Sequence Changes in a Nanobody Directed at a RES Family NAD+ Phosphorylase

The target is a RES family NAD+ phosphorylase from Pseudomonadota, and the binder is a nanobody; residues are numbered sequentially along each chain.

Target sequence: MVRRNFLQIQGVFYRSVLATNAGAVLDPPGPQSAGRYHRHGQPALYMSPLPEWSISAVSGYMREDGLARVLIPISVTDAWVLDQRNEELSLRMGINPQTSNGSWREAIRSGLVPGSWVNADRARASGADGMIDCSRNIPNGWHLCLFRWNEPETPQVKVCGDPINVSLS

Starting nanobody sequence: QVQLVESGGGLVQAGGTLKLSCAASGSITFIIEMAWYRQAPGKQRELVASITLAGIAKYADSVKGRFTISKDNAENTLYLRMNSLKPEDTAVYYCKAFLVRGLTLGNYWGQGTQVTVSS

Computed backbone of the complex, before any changes:
Amino acid sequence: MVRRNFLQIQGVFYRSVLATNAGAVLDPPGPQSAGRYHRHGQPALYMSPLPEWSISAVSGYMREDGLARVLIPISVTDAWVLDQRNEELSLRMGINPQTSNGSWREAIRSGLVPGSWVNADRARASGADGMIDCSRNIPNGWHLCLFRWNEPETPQVKVCGDPINVSLS
Amino acid sequence: QVQLVESGGGLVQAGGTLKLSCAASGSITFIIEMAWYRQAPGKQRELVASITLAGIAKYADSVKGRFTISKDNAENTLYLRMNSLKPEDTAVYYCKAFLVRGLTLGNYWGQGTQVTVSS
């Protein structure tokens, strides 16, 4: 597949999940799940390039529920993604990175469509394997969201190390 | 280990100004959020102001317009500038940090600094 405006991503990434979910870390979300870049029923896999960035990404949930997480290293090969850090290119692709930063949970609660869903829909339609998410917490930080994996002509992902406990103190 | 050390408290007349400091030190990967809390005698500890790593500040209604939270990333120091002080601001002020240290996420507290506002 020809990748004219996508960034090639590969390497080891990290995902923090509840220990009970560790065995399903690469599974798509359940049908009742929604997130920043997926509607109910859409596949998405969220990861961070650094362990501590992964912890930061789930820190709000950990503060709310008081439940520890495990950190799972995941190798990613040959992902071609829309890089929202490149604002000019994103806008040419019909994606406004600024609208991805709004509260998607509040939008849904108000009966509105999150801007991040509109952007993800456009990225999926363009043939991207995923998107780069600009971190709202970490200066120059970013996360990876894949829309497809482990199917013909999609990125290959696999668990590449043991789960590591993320402690609460 | 992480240490938070508050300073800048003291006795001040109503209408006066104080600037509190909180120096954070130790093994810190990064700080997600820092905050000032206060506790007056016989009352529960309450949030005064918070600031995120990105610089987004929030304030309790009782201090809005009078207090300013800020941080110095180079020195890992949190500040609270308190203007137009009132006797009801009298309390022990505590620094709190929500932070990542290695693979540990947690809250850390200072020992507090006394602020006394005389009428």

The structures here are computed models, and every change in binding is a prediction, not a measurement.

1. The first step makes the change T29S in CDR1 of the nanobody. The sequence containing T29S is predicted to bind the target with unchanged tightness, so the starting sequence remains the incumbent. T29 lies against E52, a residue on a target helix, and S29 keeps that contact. The only other difference is that V100, in CDR3, now also reaches E52. Serine is threonine without its methyl group, and both carry a hydroxyl, so the likely reading is that so small a loss of bulk matters little at this spot.

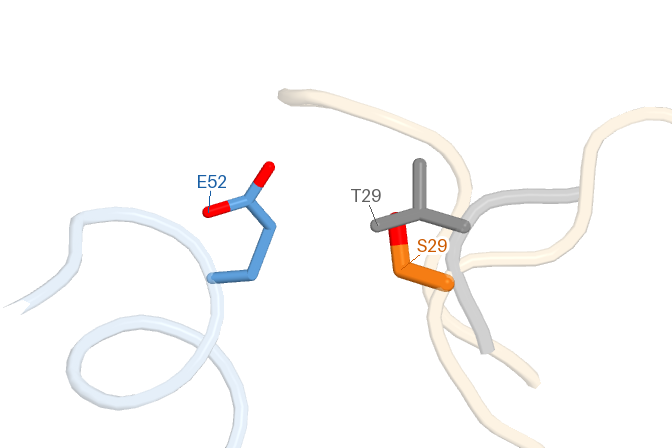
Close-up of T29S beside target residue E52, with the old side chain in gray, the new one in orange and the target's residues in blue. Throughout, dashed lines are the polar contacts of just the one model drawn; the discussion ignores those that don't recur across predictions.

2. The second step makes the change T104K in CDR3. What happens to predicted binding with T104K is that it stays put, and the incumbent is retained. T104 rests on S167, part of a target strand, whereas K104 makes only slight contact there. Around it, the backbone hydrogen bond between the nanobody's L103 and S167 disappears from the model, while L105 gains a contact with L168. The loss and the gain may roughly offset each other. Lysine is long and charged, and its charge can probably stay in water at this position, which would explain why it is tolerated.

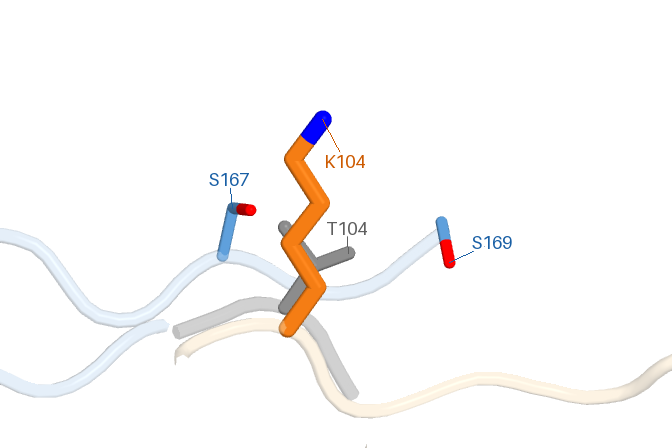
Close-up of T104K with target residues S167 and S169.

3. The third step makes three changes together in CDR3, L103F/T104K/N107D. The combination was evaluated for its effect on binding to the target, and the predicted call is favorable; it becomes the new incumbent. L103 touches I55 and pairs with S167 through its backbone. F103 keeps the backbone pairing but turns its side chain to L71 and I164, two greasy residues on target strands. K104 now lies against S169, and D107 comes only lightly near R63, where N107 had grazed S169. Elsewhere F30 adds W53 to its contacts, A54 meets N137, and the nanobody's K96 sits close to R63, a pairing of like charges that should not help. A large aromatic ring among greasy residues is a plausible source of the gain. Still, the step does not separate L103F from N107D, and T104K alone left the prediction unmoved in the starting sequence, so no single change can be credited.

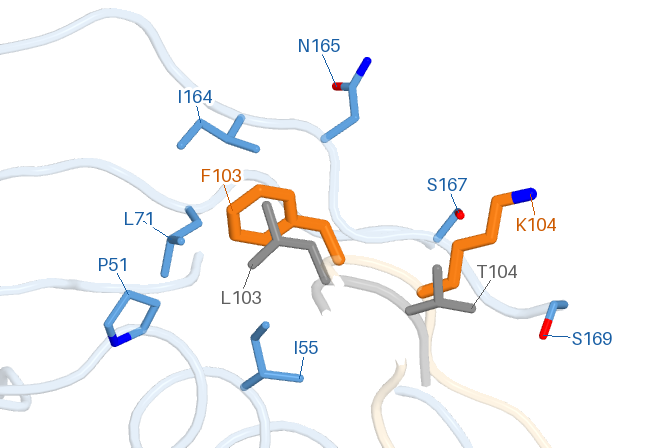
Close-up of L103F/T104K with target residues P51, I55, L71, I164, N165, S167 and S169.

4. The fourth step makes the change G106A in CDR3. The sequence containing G106A is predicted to bind the target as tightly as before, no more and no less, and the incumbent stands. G106 only grazes S169, at the end of the target chain's contact strand, and A106 does the same. F98 picks up a contact with L168, without any visible benefit in the prediction. Alanine adds a single methyl group to glycine, and here that small addition seems neither to clash nor to find a useful partner.

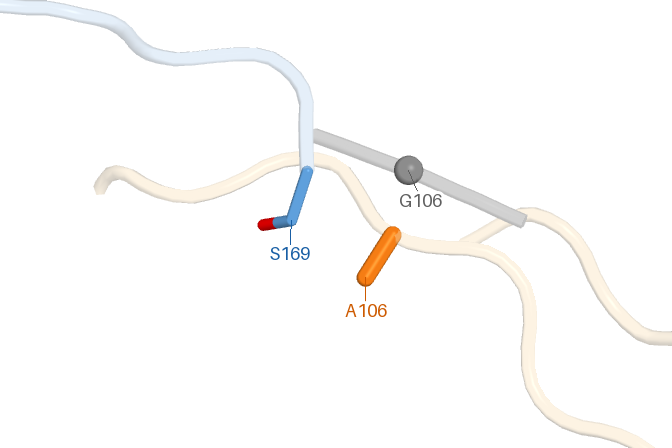
Close-up of G106A with target residue S169.

5. The fifth step makes three changes together, F30W/I32M in CDR1 and D107N in CDR3, the last of which restores the starting residue. What happens to predicted binding with F30W/I32M/D107N is that it goes down by a large margin, and the incumbent is kept. In the incumbent, F30 is a busy residue, touching E52, W53, S56 and I138; I32 lightly meets S56 and S59, and D107 lies at the margin of R63. For the triple variant the model offers no dependable placement of the nanobody on the target, so there are no new contacts to interpret. Tryptophan is bulkier than phenylalanine and may not fit the space at position 30, but the three changes came together and the fault cannot be assigned to any one of them.

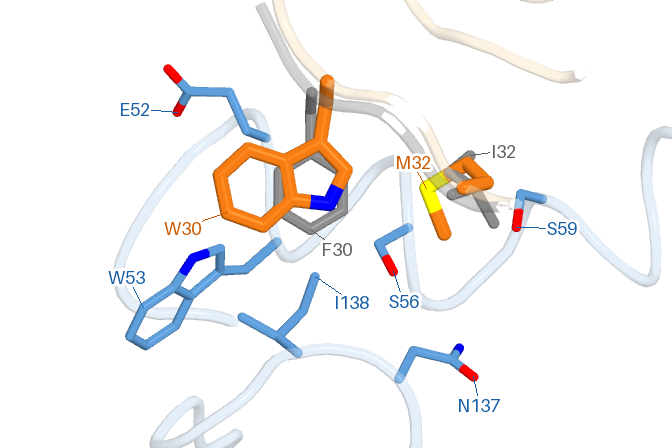
Close-up of F30W/I32M with target residues E52, W53, S56, S59, N137 and I138.

6. The sixth step makes three changes together, L53A/A54G in CDR2 and Y108N in CDR3. The combination was evaluated for its effect on binding to the target, and the predicted call is neutral; the incumbent is unchanged. L53 leans on P139 in a target loop, and the much smaller A53 still does. A54 touches N137, and G54 replaces that contact with a hydrogen bond between the two backbones. Y108 has only a faint contact with S169, and N108 has no lasting one. Farther off, I32 gains S56, while F30 gives up W53 and S56. The balance suggests that the large side chain of L53 is not essential against this loop, although effects of opposite sign could be hidden within the combination.

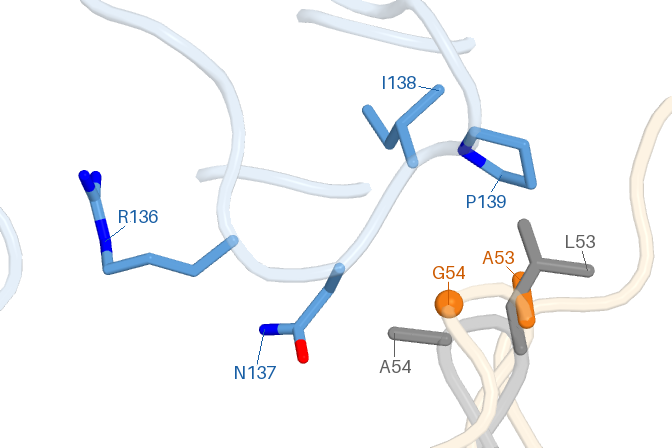
Close-up of L53A/A54G with target residues R136, N137, I138 and P139.

7. The seventh step makes the change F98Y in CDR3. The sequence containing F98Y is predicted to bind the target more loosely, and the incumbent is retained. F98 lies over S59 and R63 on a target helix. Y98 keeps both contacts and even adds a hydrogen bond from its side chain to the backbone of S59, while F30, some distance away, loses W53. The listed contacts therefore do not readily explain the decline. One possibility is that the added hydroxyl pays a cost in leaving water that the new hydrogen bond does not repay. The step is a useful reminder that one more hydrogen bond in a model need not mean tighter predicted binding.

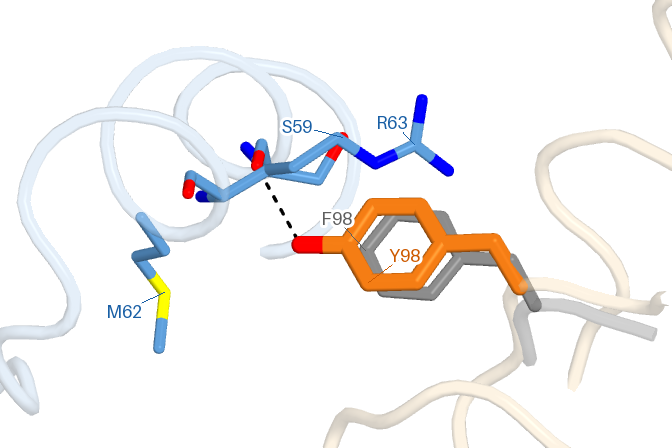
Close-up of F98Y with target residues S59, M62 and R63.

8. The eighth step makes the change V100I in CDR3. What happens to predicted binding with V100I is that it goes up, and the variant becomes the new incumbent. V100 rests against I55, a greasy residue on the target helix. I100 keeps that contact and extends to E52, and I32 in CDR1 now meets S56. Isoleucine is valine with one more carbon, so the natural inference is that the extra greasy surface fills space beside I55 without bringing in any polar group that would need a partner.

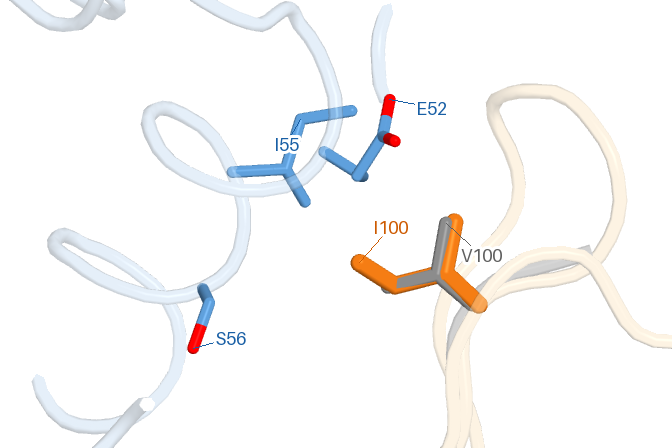
Close-up of V100I with target residues E52, I55 and S56.

9. The ninth step makes the change I32R in CDR1. It was evaluated for its effect on binding to the target, and the predicted call is unfavorable; the incumbent stays in place. I32 lies against S56. R32 gives up that contact and forms a hydrogen bond to S59 instead. I100 moves toward S56 but loses E52, and F30 loses W53. A compact greasy side chain has been exchanged for a long charged one, and the single hydrogen bond to S59 probably does not make up for taking that charge out of water and disturbing the neighbors.

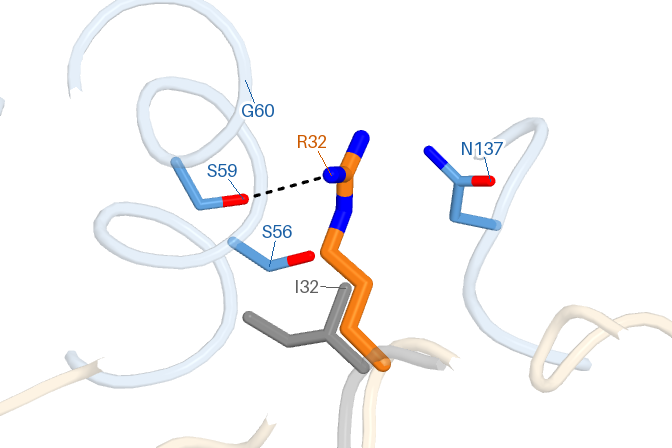
Close-up of I32R with target residues S56, S59, G60 and N137.

10. The tenth step makes the change I100K in CDR3. The sequence containing I100K is predicted to bind the target far more loosely, and the incumbent is retained. I100 touches E52 and I55. With K100 the model no longer settles on a dependable arrangement of the two proteins, so no replacement contacts can be described. Lysine could in principle be drawn to the negative charge of E52, but that attraction does not rescue the prediction. The likelier lesson is that a charged group is poorly suited to a place beside greasy I55.

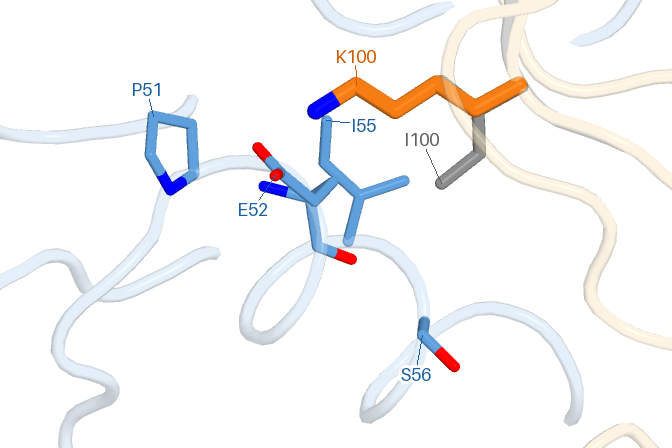
Close-up of I100K, with the variant laid onto the earlier design's pose, and target residues P51, E52, I55 and S56.

11. The eleventh step makes the change E33N in CDR1. What happens to predicted binding with E33N is that it stays put, and the incumbent is kept. E33 carries a negative charge and R63 of the target a positive one; the starting model shows a salt bridge between them, but in the incumbent they make only marginal contact. N33, which is uncharged, has no lasting contact with the target at all. Since removing the charge costs nothing noticeable, the attraction between E33 and R63 probably contributes little to the prediction in this sequence.

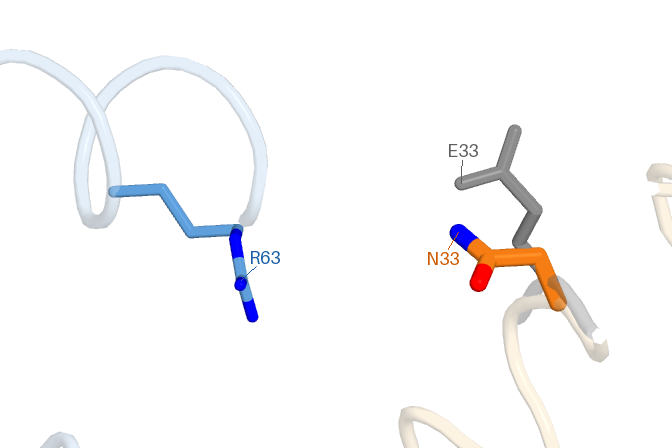
Close-up of E33N with target residue R63.

12. The twelfth step makes the change Y108H in CDR3. It was evaluated for its effect on binding to the target, and the predicted call is neutral; the incumbent does not change. Y108 forms a hydrogen bond to S169 in the starting model, but in the incumbent it only brushes that residue, and H108 has no steady partner on the target. This agrees with the sixth step, where N108 formed part of a combination that also left the prediction level. The side chain at 108 seems to carry little of the interface.

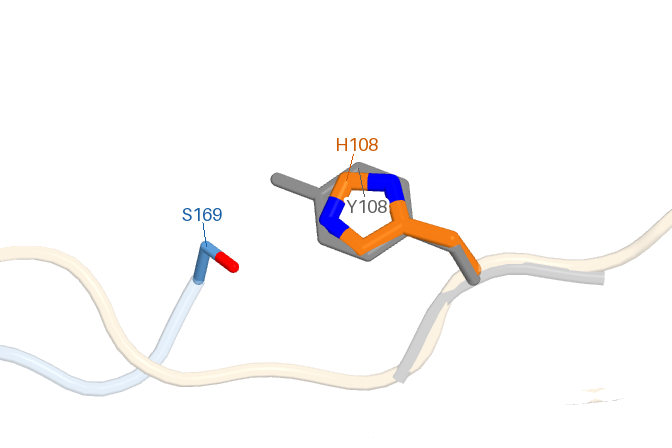
Close-up of Y108H with target residue S169.

13. The thirteenth step makes the change F30V in CDR1. The sequence containing F30V is predicted to bind the target with the same tightness, and the incumbent stands. F30 touches E52, W53, S56 and I138, but the smaller V30 keeps only E52. Nearby, I32 loses S56, and I100 gains S56 while giving up E52. So many contacts vanish without a predicted penalty that the wide reach of the phenylalanine ring appears to be worth less than its contact list suggests.

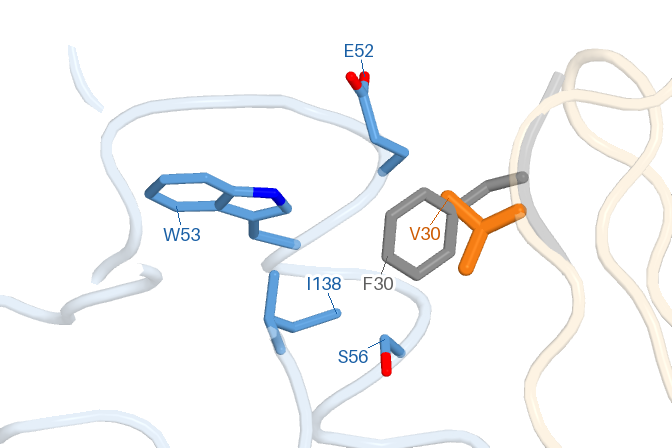
Close-up of F30V with target residues E52, W53, S56 and I138.

14. The fourteenth step makes the change F30M, again in CDR1. What happens to predicted binding with F30M is that it goes up, and the variant becomes the new incumbent. Like V30, M30 retains only E52 of the four residues that F30 touches, and I32 again loses S56. The listed difference lies in I100, which gains S56 and this time keeps E52 and I55 as well. Methionine is greasy, slender and flexible, and it may leave I100 better seated than either the ring or the shorter valine does, though the contacts only hint at this.

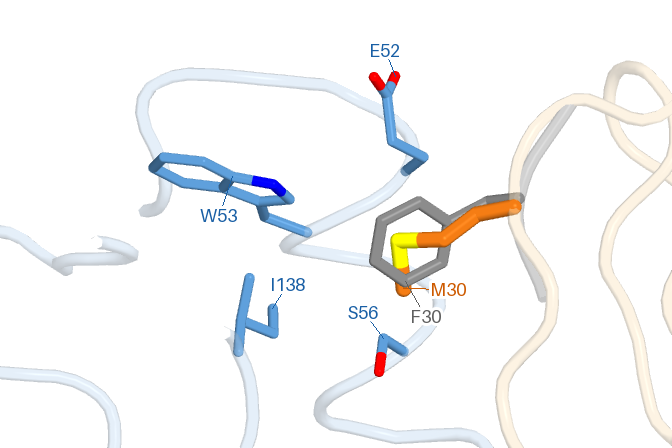
Close-up of F30M with target residues E52, W53, S56 and I138.

15. The fifteenth step makes the change F103T in CDR3. It was evaluated for its effect on binding to the target, and the predicted call is neutral; the incumbent is retained. F103 lies against L71 and I164 and pairs with S167 through its backbone. T103 keeps I164 and the backbone pairing, loses L71, touches I55, and adds a hydrogen bond from its side chain to the backbone of N165. The new polar contact may offset the lost greasy surface. The result also tempers the third step, because the aromatic ring is not clearly needed at 103 in the present sequence.

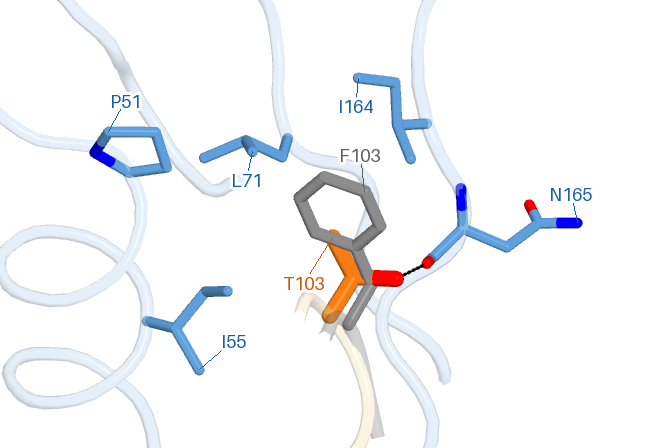
Close-up of F103T with target residues P51, I55, L71, I164 and N165.

The best design overall is the incumbent from the fourteenth step. It differs from the starting sequence by F30M/V100I/L103F/T104K/N107D and is predicted to bind far more tightly.

Final nanobody sequence: QVQLVESGGGLVQAGGTLKLSCAASGSITMIIEMAWYRQAPGKQRELVASITLAGIAKYADSVKGRFTISKDNAENTLYLRMNSLKPEDTAVYYCKAFLIRGFKLGDYWGQGTQVTVSS

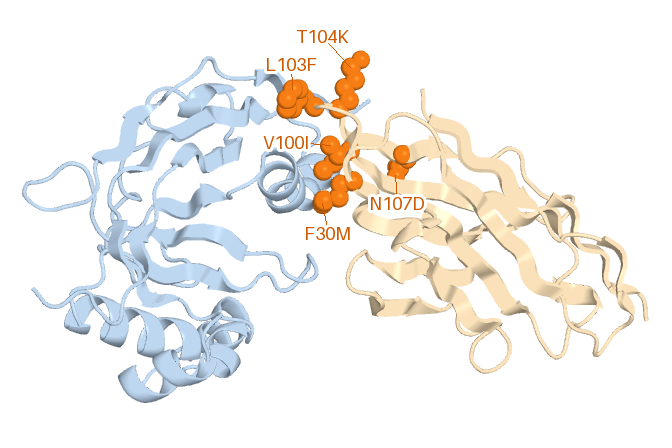
The whole final complex, with the target in pale blue, the nanobody in pale orange and the side chains that differ from the start as orange spheres.

What this target wants from a binder, as far as the predictions go, is a greasy, uncharged fit against the helix around E52, I55 and S56. Position 100 is the clearest case: isoleucine is favored over valine, and lysine is strongly disfavored. At position 30 methionine is favored, while valine and phenylalanine come out level with each other; tryptophan was tried only within a failing combination, so it remains suspect, not excluded. Position 32 favors isoleucine over arginine. At position 98, against S59 and R63, the predictions favor plain phenylalanine over tyrosine.

Along the target strand, the backbones of residues 103 and 105 pair with S167 and S169. Position 103 accepts phenylalanine or threonine at about equal predicted value, and L105, which also touches S59, M62 and L168, was never changed, so its importance is untested. The gain that came with L103F/T104K/N107D belongs to the group. Small residues at 53 and 54 appear to be tolerated beside the N137 to P139 loop, though they were tested only together and alongside Y108N. Positions 29, 33, 106 and 108 accept the changes tried with little predicted effect. The main things to avoid are charge at positions 32 and 100, and the assumption that an added hydrogen bond or a longer list of contacts must improve binding.